# Substitutions in a minibinder against endoribonuclease YbeY

The target was endoribonuclease YbeY from the Parcubacteria group, possibly a single domain of the full protein.

Target sequence: MPPFTLSTTIKNYPKQIPYETIKNDILGKRYSLSFTLVGKNRAQKINQTTRKKDYAPNVLSFPLDINCGEIVLCPEVARPEAKDFSLTKDGYIAFLFIHGLLHLKGYDHGDTMEKLERRYVSKYSLV

Its site combined a patch of strands, a neighbouring helix and the surrounding loops. The binder was a 92-residue, largely helical miniprotein.

Starting binder: DDEAREIYDFAKKSRSELGRILFRLIRFAAFPKDEDEDEEAVAKLAREIVKEFVEVRKEESEEEAERFIELFRRLASRNGVLARAFEALLSE

This is the structural model for those sequences.
């Protein structure tokens, strides 16, 4: 399994975010991550099939094995939410990617996770 | 969608490389293109998944691969781009 795969069904996503570098920093080089950017309808269908939910999520994380997982992110859902977090649209997409990585690492929502998210966003100058 | 969920559950329990590829197929290639999605990107992803399946299948026994091939074909039939890629690569 390759250590990092980026796939997309869309053209419009932030290409300057160093996704692989961030993944290696949080999960390590030996973790195999498949990261996919999709449209809103596809995100909804994935959520319905895997979790029986009828809404389109901004990000989903799938821990497949101890060193293997997937992140699916929908920029179309994410972008309108960015202003609620005082981030640019691209910055919020990076934040959600980091959020997904931290979940795969075993963190749950809380102060520790929030501090780590802010630290990684700052480290990579993701506004 | 009962069929997609049935196949998802099978692939999840299999814990095999072919099962993992079925996961990708269900999530990324078995459904129609959305309006904001790119036709070339969807087609490229479909071809990549099919290519990976064909390569890994060659390393499995015929008996082990048979069920996965059936399930792959059923999902691929939902999408013309995927179905064409699947038949082209299978025929070599």
């Amino acid at each position: 399994m390759p250590p990092f795969t980026l796939s997309t069904t869309i053209k419009n996503y932030p290409k300057q975010i160093p996704y692989e570098t961030i993944k290696n920093d949080i999960l390590g080089k030996r973790y195999s991550l498949s990261f996919t950017l999709v449209g809103k309808n596809r995100a909804q269908k994935i959520n319905q099939t895997t979790r029986k939910k009828d809404y389109a999520p901004n990000v989903l994380s799938f821990p497949l094995d101890i060193n293997c997982g997937e992140i699916v992110l929908c920029p179309e859902v994410a972008r309108p939410e960015a202003k609620d977090f005082s981030l640019t649209k691209d910055g919020y997409i990076a934040f959600l990617f980091i959020h997904g990585l931290l979940h795969l690492k075993g963190y749950d929502h809380g102060d520790t996770m929030e501090k780590l998210e802010r630290r990684y966003v700052s480290k990579y100058s993701l506004v | 969608d009962d069929e997609a969920r049935e196949i998802y559950d099978f692939a999840k329990k299999s814990r095999s490389e072919l099962g993992r590829i079925l996961f990708r197929l269900i999530r990324f290639a078995a459904f129609p293109k959305d309006e904001d999605e790119d036709e070339e990107a969807v087609a490229k992803l479909a071809r990549e998944i099919v290519k990976e399946f064909v390569e890994v299948r060659k390393e499995e026994s015929e008996e082990e691969a048979e069920r996965f091939i059936e399930l792959f074909r059923r999902l691929a039939s939902r999408n013309g781009v995927l179905a064409r890629a699947f038949e082209a690569l299978l025929s070599e």

Every structure and binding outcome here came from prediction, and none was measured. Each design was built on, and compared with, the best one so far, called the incumbent.

## Design 1: R27E, D38S, A41V and V42A

In helix 2, binder R27 packed on target I46 and F62 and formed a salt bridge with target E70. Binder D38 paired with target K11 and the T9 backbone, while binder A41 and V42 rested on that threonine. With these substitutions, the predicted association deteriorated, and they were dropped.

E27 gained a hydrogen bond to target T36 but put negative charge beside target E70. S38 lost the salt bridge, V41 added target T8, and A42 lost steady contact. Charge repulsion may have contributed, though no substitution was isolated.

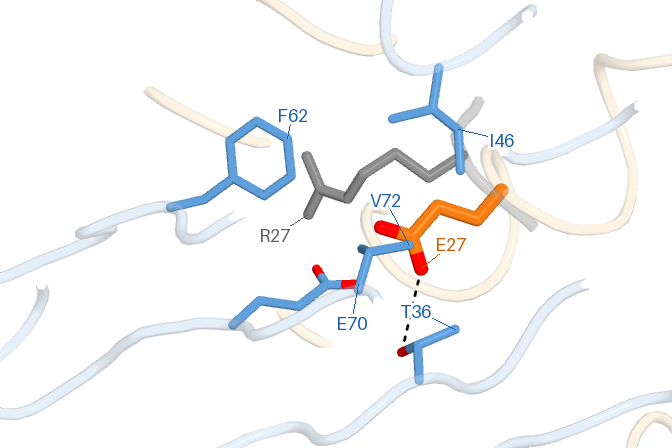
R27E near target T36, I46, F62, E70 and V72, with the old side chain gray, the new one orange and target residues blue. These views use one predicted model apiece and draw its polar contacts as dashes; the text counts only contacts that most of the models share.

## Design 2: E17G

Binder E17, in helix 2, only grazed target M1. What E17G did was reduce predicted binding, so glutamate stayed.

No reliable pose emerged. So faint a contact hardly explained this, but glycine may have destabilized the helix.

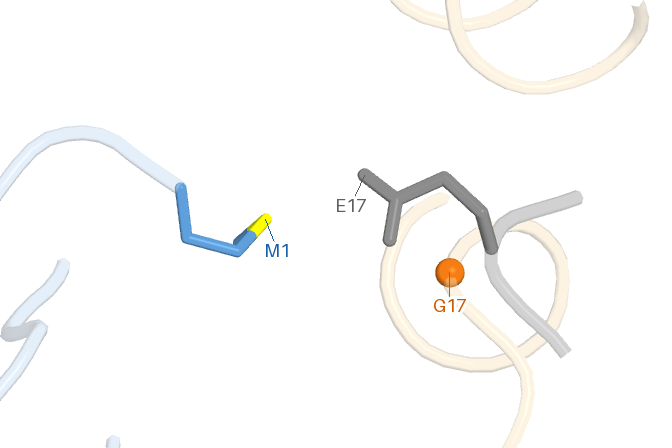
E17G beside target M1.

## Design 3: Y8E

Binder Y8, in helix 1, lay against target T50. The Y8E variant performed on par with the incumbent in the predictions and was not adopted.

Glutamate only brushed target T49 and T50, suggesting that the ring's packing contributed little.

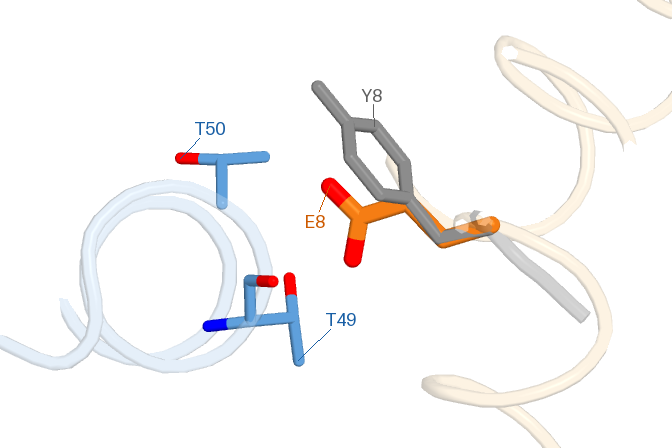
Y8E beside target T49 and T50.

## Design 4: R20F

Binder R20, in helix 2, packed on target M1. With R20F, the binder was expected to bind about as tightly, and the incumbent stood.

The ring reached target L64 and C68 as well as M1, but binder D34 lost its hydrogen bonds to the target K40 and N41 backbone. Gains and losses may have cancelled.

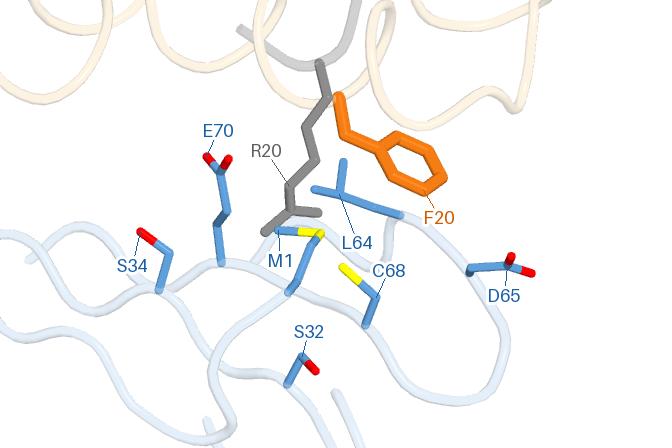
R20F among target M1, S32, S34, L64, D65, C68 and E70.

## Design 5: E37H

Binder E37, in the loop before helix 3, hydrogen-bonded to target T9 and the G39 backbone, packed on target I10 and formed a salt bridge with target R42. The E37H variant looked like a far worse binder in the model and was discarded.

It had no dependable pose. Histidine lacks the negative charge, and probably could not replace a carboxylate serving several partners at once.

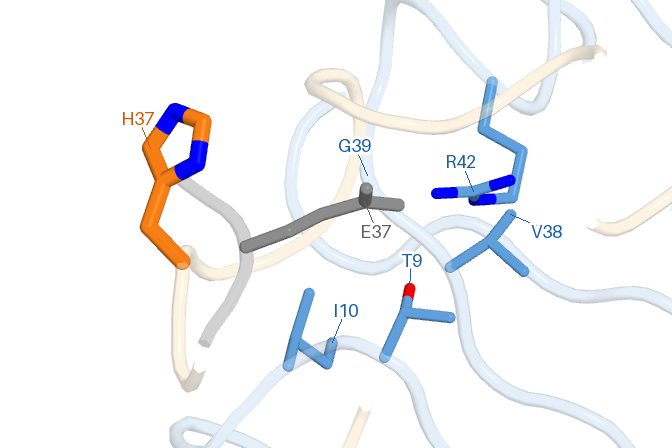
E37H laid onto the earlier design's pose, near target T9, I10, V38, G39 and R42.

## Design 6: P32L

Binder P32, in the loop after helix 2, made only glancing contact with target R42 and K45. With P32L introduced, the computed verdict for binding was improvement, and this became the incumbent.

Leucine packed on target R42. The backbones of binder A30 and K33 gained hydrogen bonds to target R42 and N41, respectively, although binder F31 left target K45. Removing proline's constraint probably let the loop settle against the target helix.

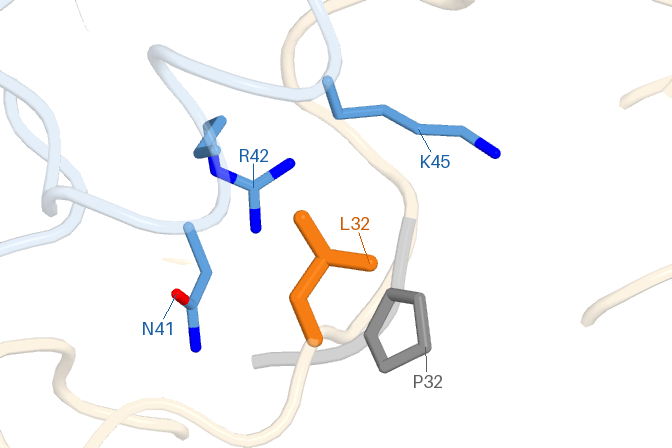
P32L beside target N41, R42 and K45.

## Design 7: A4E, F31L, D36E and E48K

Binder A4, F31 and E48 had no steady target contacts, and loop residue D36 sat near the like-charged target E76. With these substitutions, the predicted association improved, and all were carried forward.

E4 formed a salt bridge from helix 1 to target K45, and E36 packed on target E76. L31 stayed out of contact, while K48 skimmed target T5 and S7. The salt bridge was a plausible contributor, but the credit could not be divided.

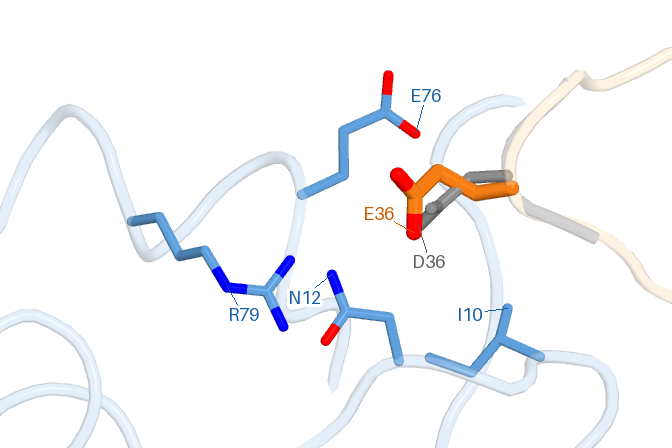
D36E near target I10, N12, E76 and R79.

## Design 8: V56R

Binder V56, in helix 3, had no lasting contact with the target. V56R reduced predicted binding and was set aside.

Arginine made no steady contact either, so the interface offered no explanation. The binder's own packing may have suffered.

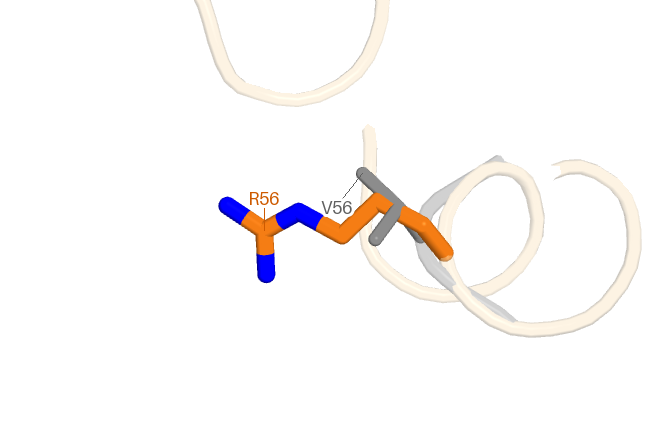
V56R, with no target residue close enough to draw.

## Design 9: Y8F, F23L, E36M and E37L

Binder Y8 touched target T49 and T50, and binder F23 touched target T50 and F62. Binder E36 lay on target E76, while E37 held target T9, G39 and R42. This variant performed far worse than the incumbent in the predictions and was rejected.

The model could not place it with confidence. Leucine cannot make the polar side-chain bonds of E37, a likely cause given E37H, though the other substitutions could have contributed.

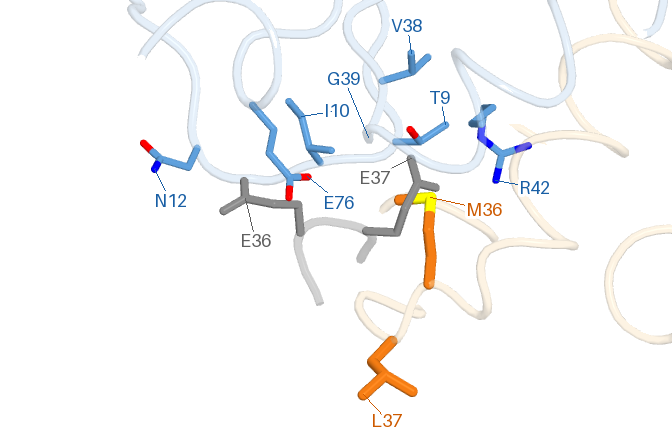
E37L and E36M laid onto the earlier design's pose, near target T9, I10, N12, V38, G39, R42 and E76.

## Design 10: E37D, A46S, A85V and E92R

Binder E37 linked target T9, G39 and R42, whereas binder A46, A85 and E92 had no steady partners on the target. With these substitutions, the binder was expected to bind much less tightly, and none was kept.

The pose was uncertain. Aspartate keeps the charge but is one carbon shorter, perhaps too short to reach the same partners. Effects of the other substitutions on the fold could not be excluded.

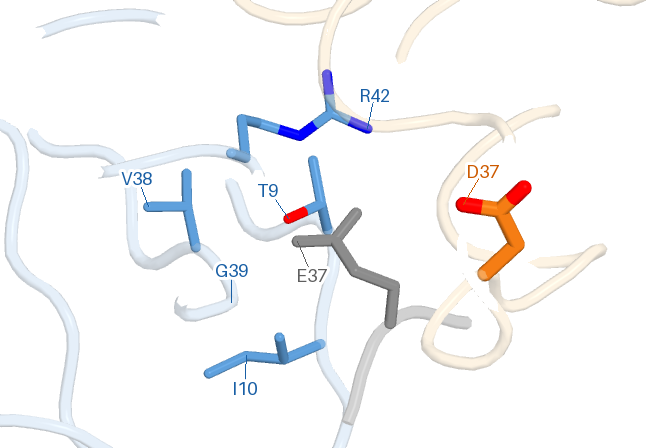
E37D laid onto the earlier design's pose, near target T9, I10, V38, G39 and R42.

## Design 11: A30Q, L32G, E37D and L45W

The backbone of binder A30 bonded to target R42, and binder L32 packed on target R42 and K45. Binder E37 held its usual partners, and binder L45 lay on target S7. The variant looked like a far poorer binder in the model, leaving the incumbent in place.

Again no trustworthy pose appeared. A shortened acid, lost leucine packing or the bulky tryptophan could each have been responsible.

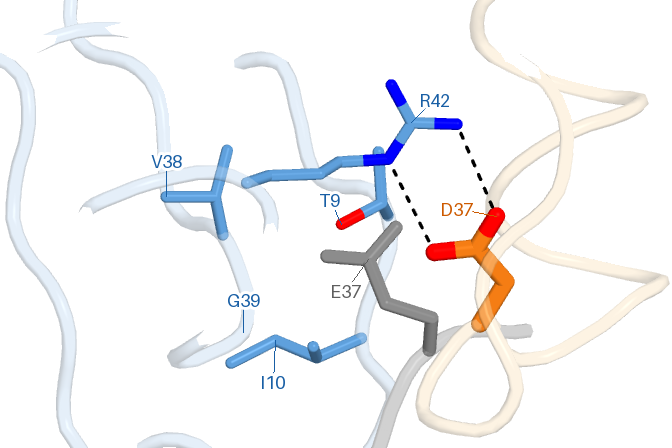
E37D near target T9, I10, V38, G39 and R42.

## Design 12: F28L

Binder F28, at the end of helix 2, packed on target T36, V38 and V72. The computed verdict on F28L was severe impairment, so phenylalanine remained.

Its placement was unresolved. Leucine is also hydrophobic, so this largely nonpolar patch probably needed the size and flat shape of the ring.

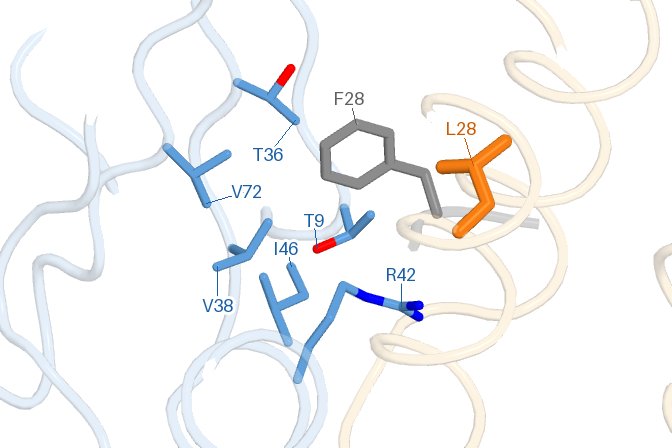
F28L laid onto the earlier design's pose, near target T9, T36, V38, R42, I46 and V72.

## Design 13: E17L, F23M, A29K and A41Q

Binder E17 and A29 grazed target M1 and R42, respectively. Binder F23 packed on target T50 and F62, and binder A41 on target T9. With these substitutions, the predicted association deteriorated, and the incumbent stayed.

L17 and K29 remained marginal, and Q41 added target T8. M23 made no steady contact, and binder F28 traded target V72 for R42. Poorer aromatic packing may have been the cost, though no single substitution could be blamed.

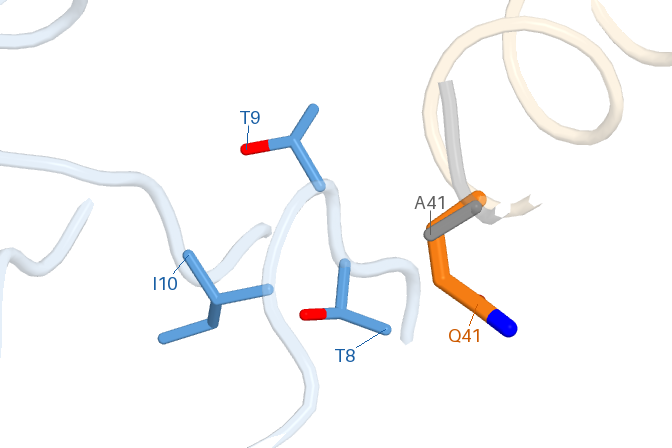
A41Q beside target T8, T9 and I10.

## Design 14: R27A

Binder R27 formed a salt bridge with target E70, packed on target I46 and bonded through its backbone to target R42. What R27A did was boost predicted binding, making it the incumbent.

Alanine gave up the salt bridge but kept the other contacts. Binder F23 moved from target T50 to E70, and binder E17 and R20 packed on target M1. A small, neutral side chain may have let helix 2 seat better, without the like charge that R27E had brought.

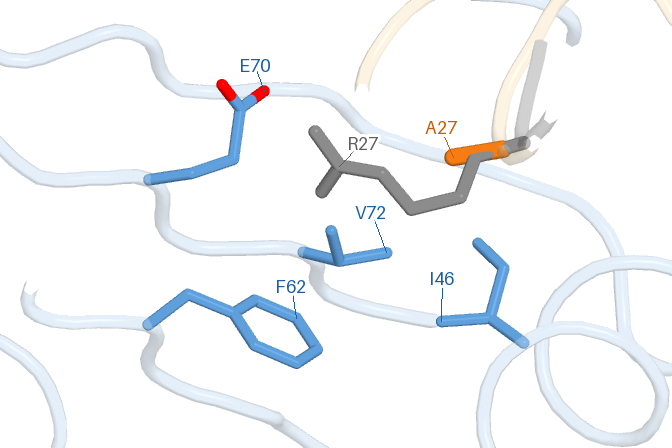
R27A near target I46, F62, E70 and V72.

## Design 15: E4D, R24Y, V42S and K48L

Binder E4 paired with target K45. Binder R24, in helix 2, hydrogen-bonded to target S34 and formed a salt bridge with target E70. Binder V42 packed on target T9, and binder K48 brushed target T5. The variant performed far worse than the incumbent in the predictions and was abandoned.

D4 kept its salt bridge, but Y24 had no steady contact, and S42 and L48 touched only lightly. Binder R15 lost its salt bridge to target D65, and binder F28 left target T36. Losing R24 was a plausible but unisolated cause.

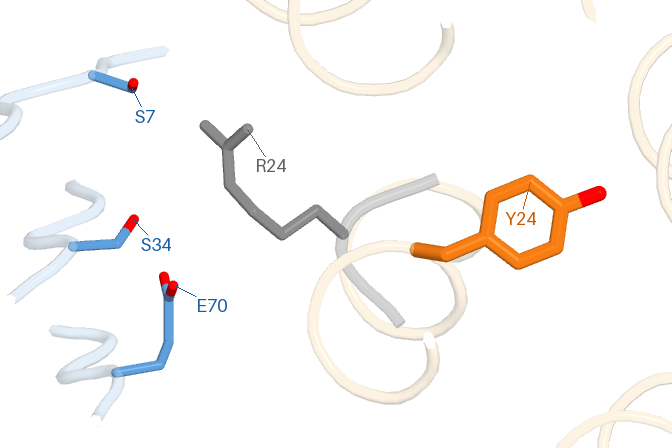
R24Y near target S7, S34 and E70.

## Design 16: L45F

Binder L45, in helix 3, rested on target S7. With L45F, the binder was expected to bind much less tightly, so leucine was retained.

The new ring also reached target T36, while binder F28 shifted from target V72 to T9 and binder E36 left target E76. Extra bulk probably displaced neighbouring contacts, which could also apply to the earlier tryptophan.

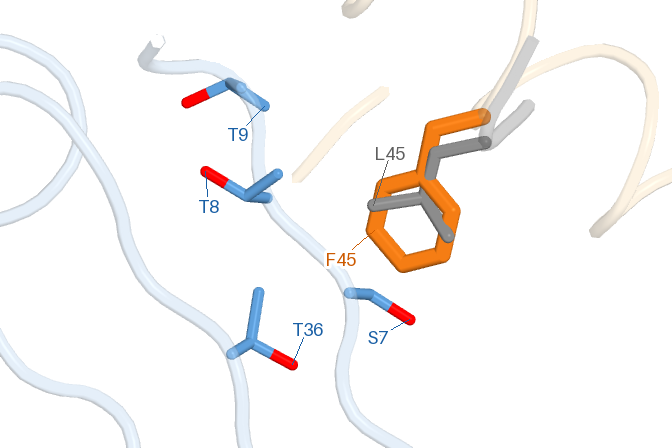
L45F near target S7, T8, T9 and T36.

## Design 17: D38R

Binder D38, in the loop, packed on target K11 and shared a backbone hydrogen bond with target T9. The D38R variant looked like a far worse binder in the model and was not kept.

No convincing pose was found. Arginine beside target K11 would bring positive charges together, possibly unsettling the loop that carried E37.

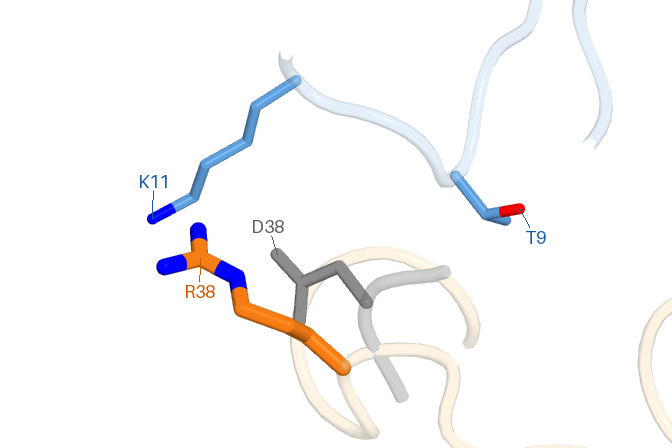
D38R beside target T9 and K11.

## Design 18: R24I

Binder R24 engaged target S34 and E70. With R24I introduced, the computed verdict was major impairment, and arginine stayed.

I24 packed on target T49 and T50 instead, suggesting a shifted pose. As in the R24Y design, binder R15 lost target D65 and binder I26 lost its backbone bond to target K45. The arginine's reach and charge probably held helix 2 in register.

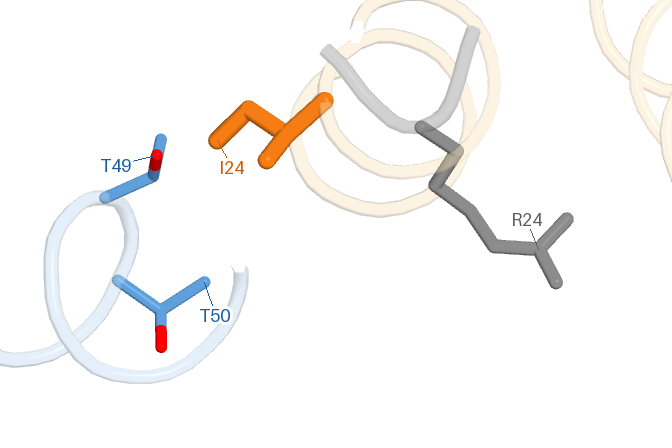
R24I near target T49 and T50, with the old binder laid onto the new pose.

## The final design

Design 14 was the best overall, carrying A4E, R27A, F31L, P32L, D36E and E48K. It had a confidently modelled interface and was predicted to bind far better than the starting binder.

Final binder: DDEEREIYDFAKKSRSELGRILFRLIAFAALLKDEEEDEEAVAKLARKIVKEFVEVRKEESEEEAERFIELFRRLASRNGVLARAFEALLSE

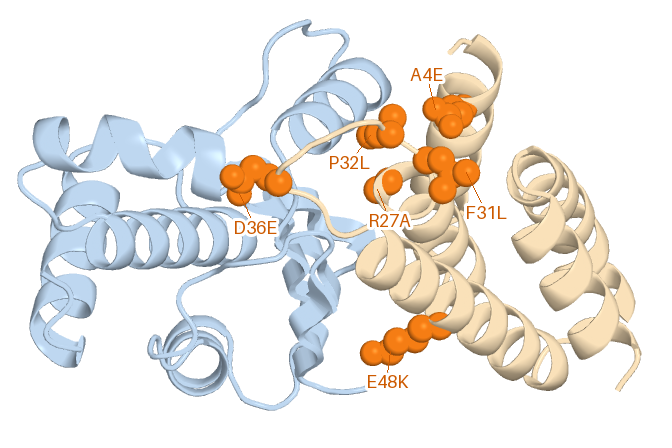
The final complex, with the target pale blue, the binder pale orange and side chains differing from the start as orange spheres.

## What this target wants from a binder

The predictions favored an interface carried by helix 2 and the following loop. Binder position 37 needed glutamate facing target T9, G39 and R42. Position 28 needed an aromatic ring on target T36, V38 and V72, and position 24 a long, positive side chain for target S34 and E70.

Around these, the predictions preferred alanine at binder position 27, leucine at 32 and 45, and aspartate at 38. Glutamate at 4, opposite target K45, helped only as part of a group that was never separated. Positions 8 and 20 tolerated the substitutions tried singly.

They disfavored replacing binder E37, F28 or R24, enlarging L45, placing positive charge beside target K11, and introducing glycine at 17 or arginine at 56. Contacts alone were a poor guide: predicted binding rose when R27A removed a salt bridge and fell when L45F gained a packing partner.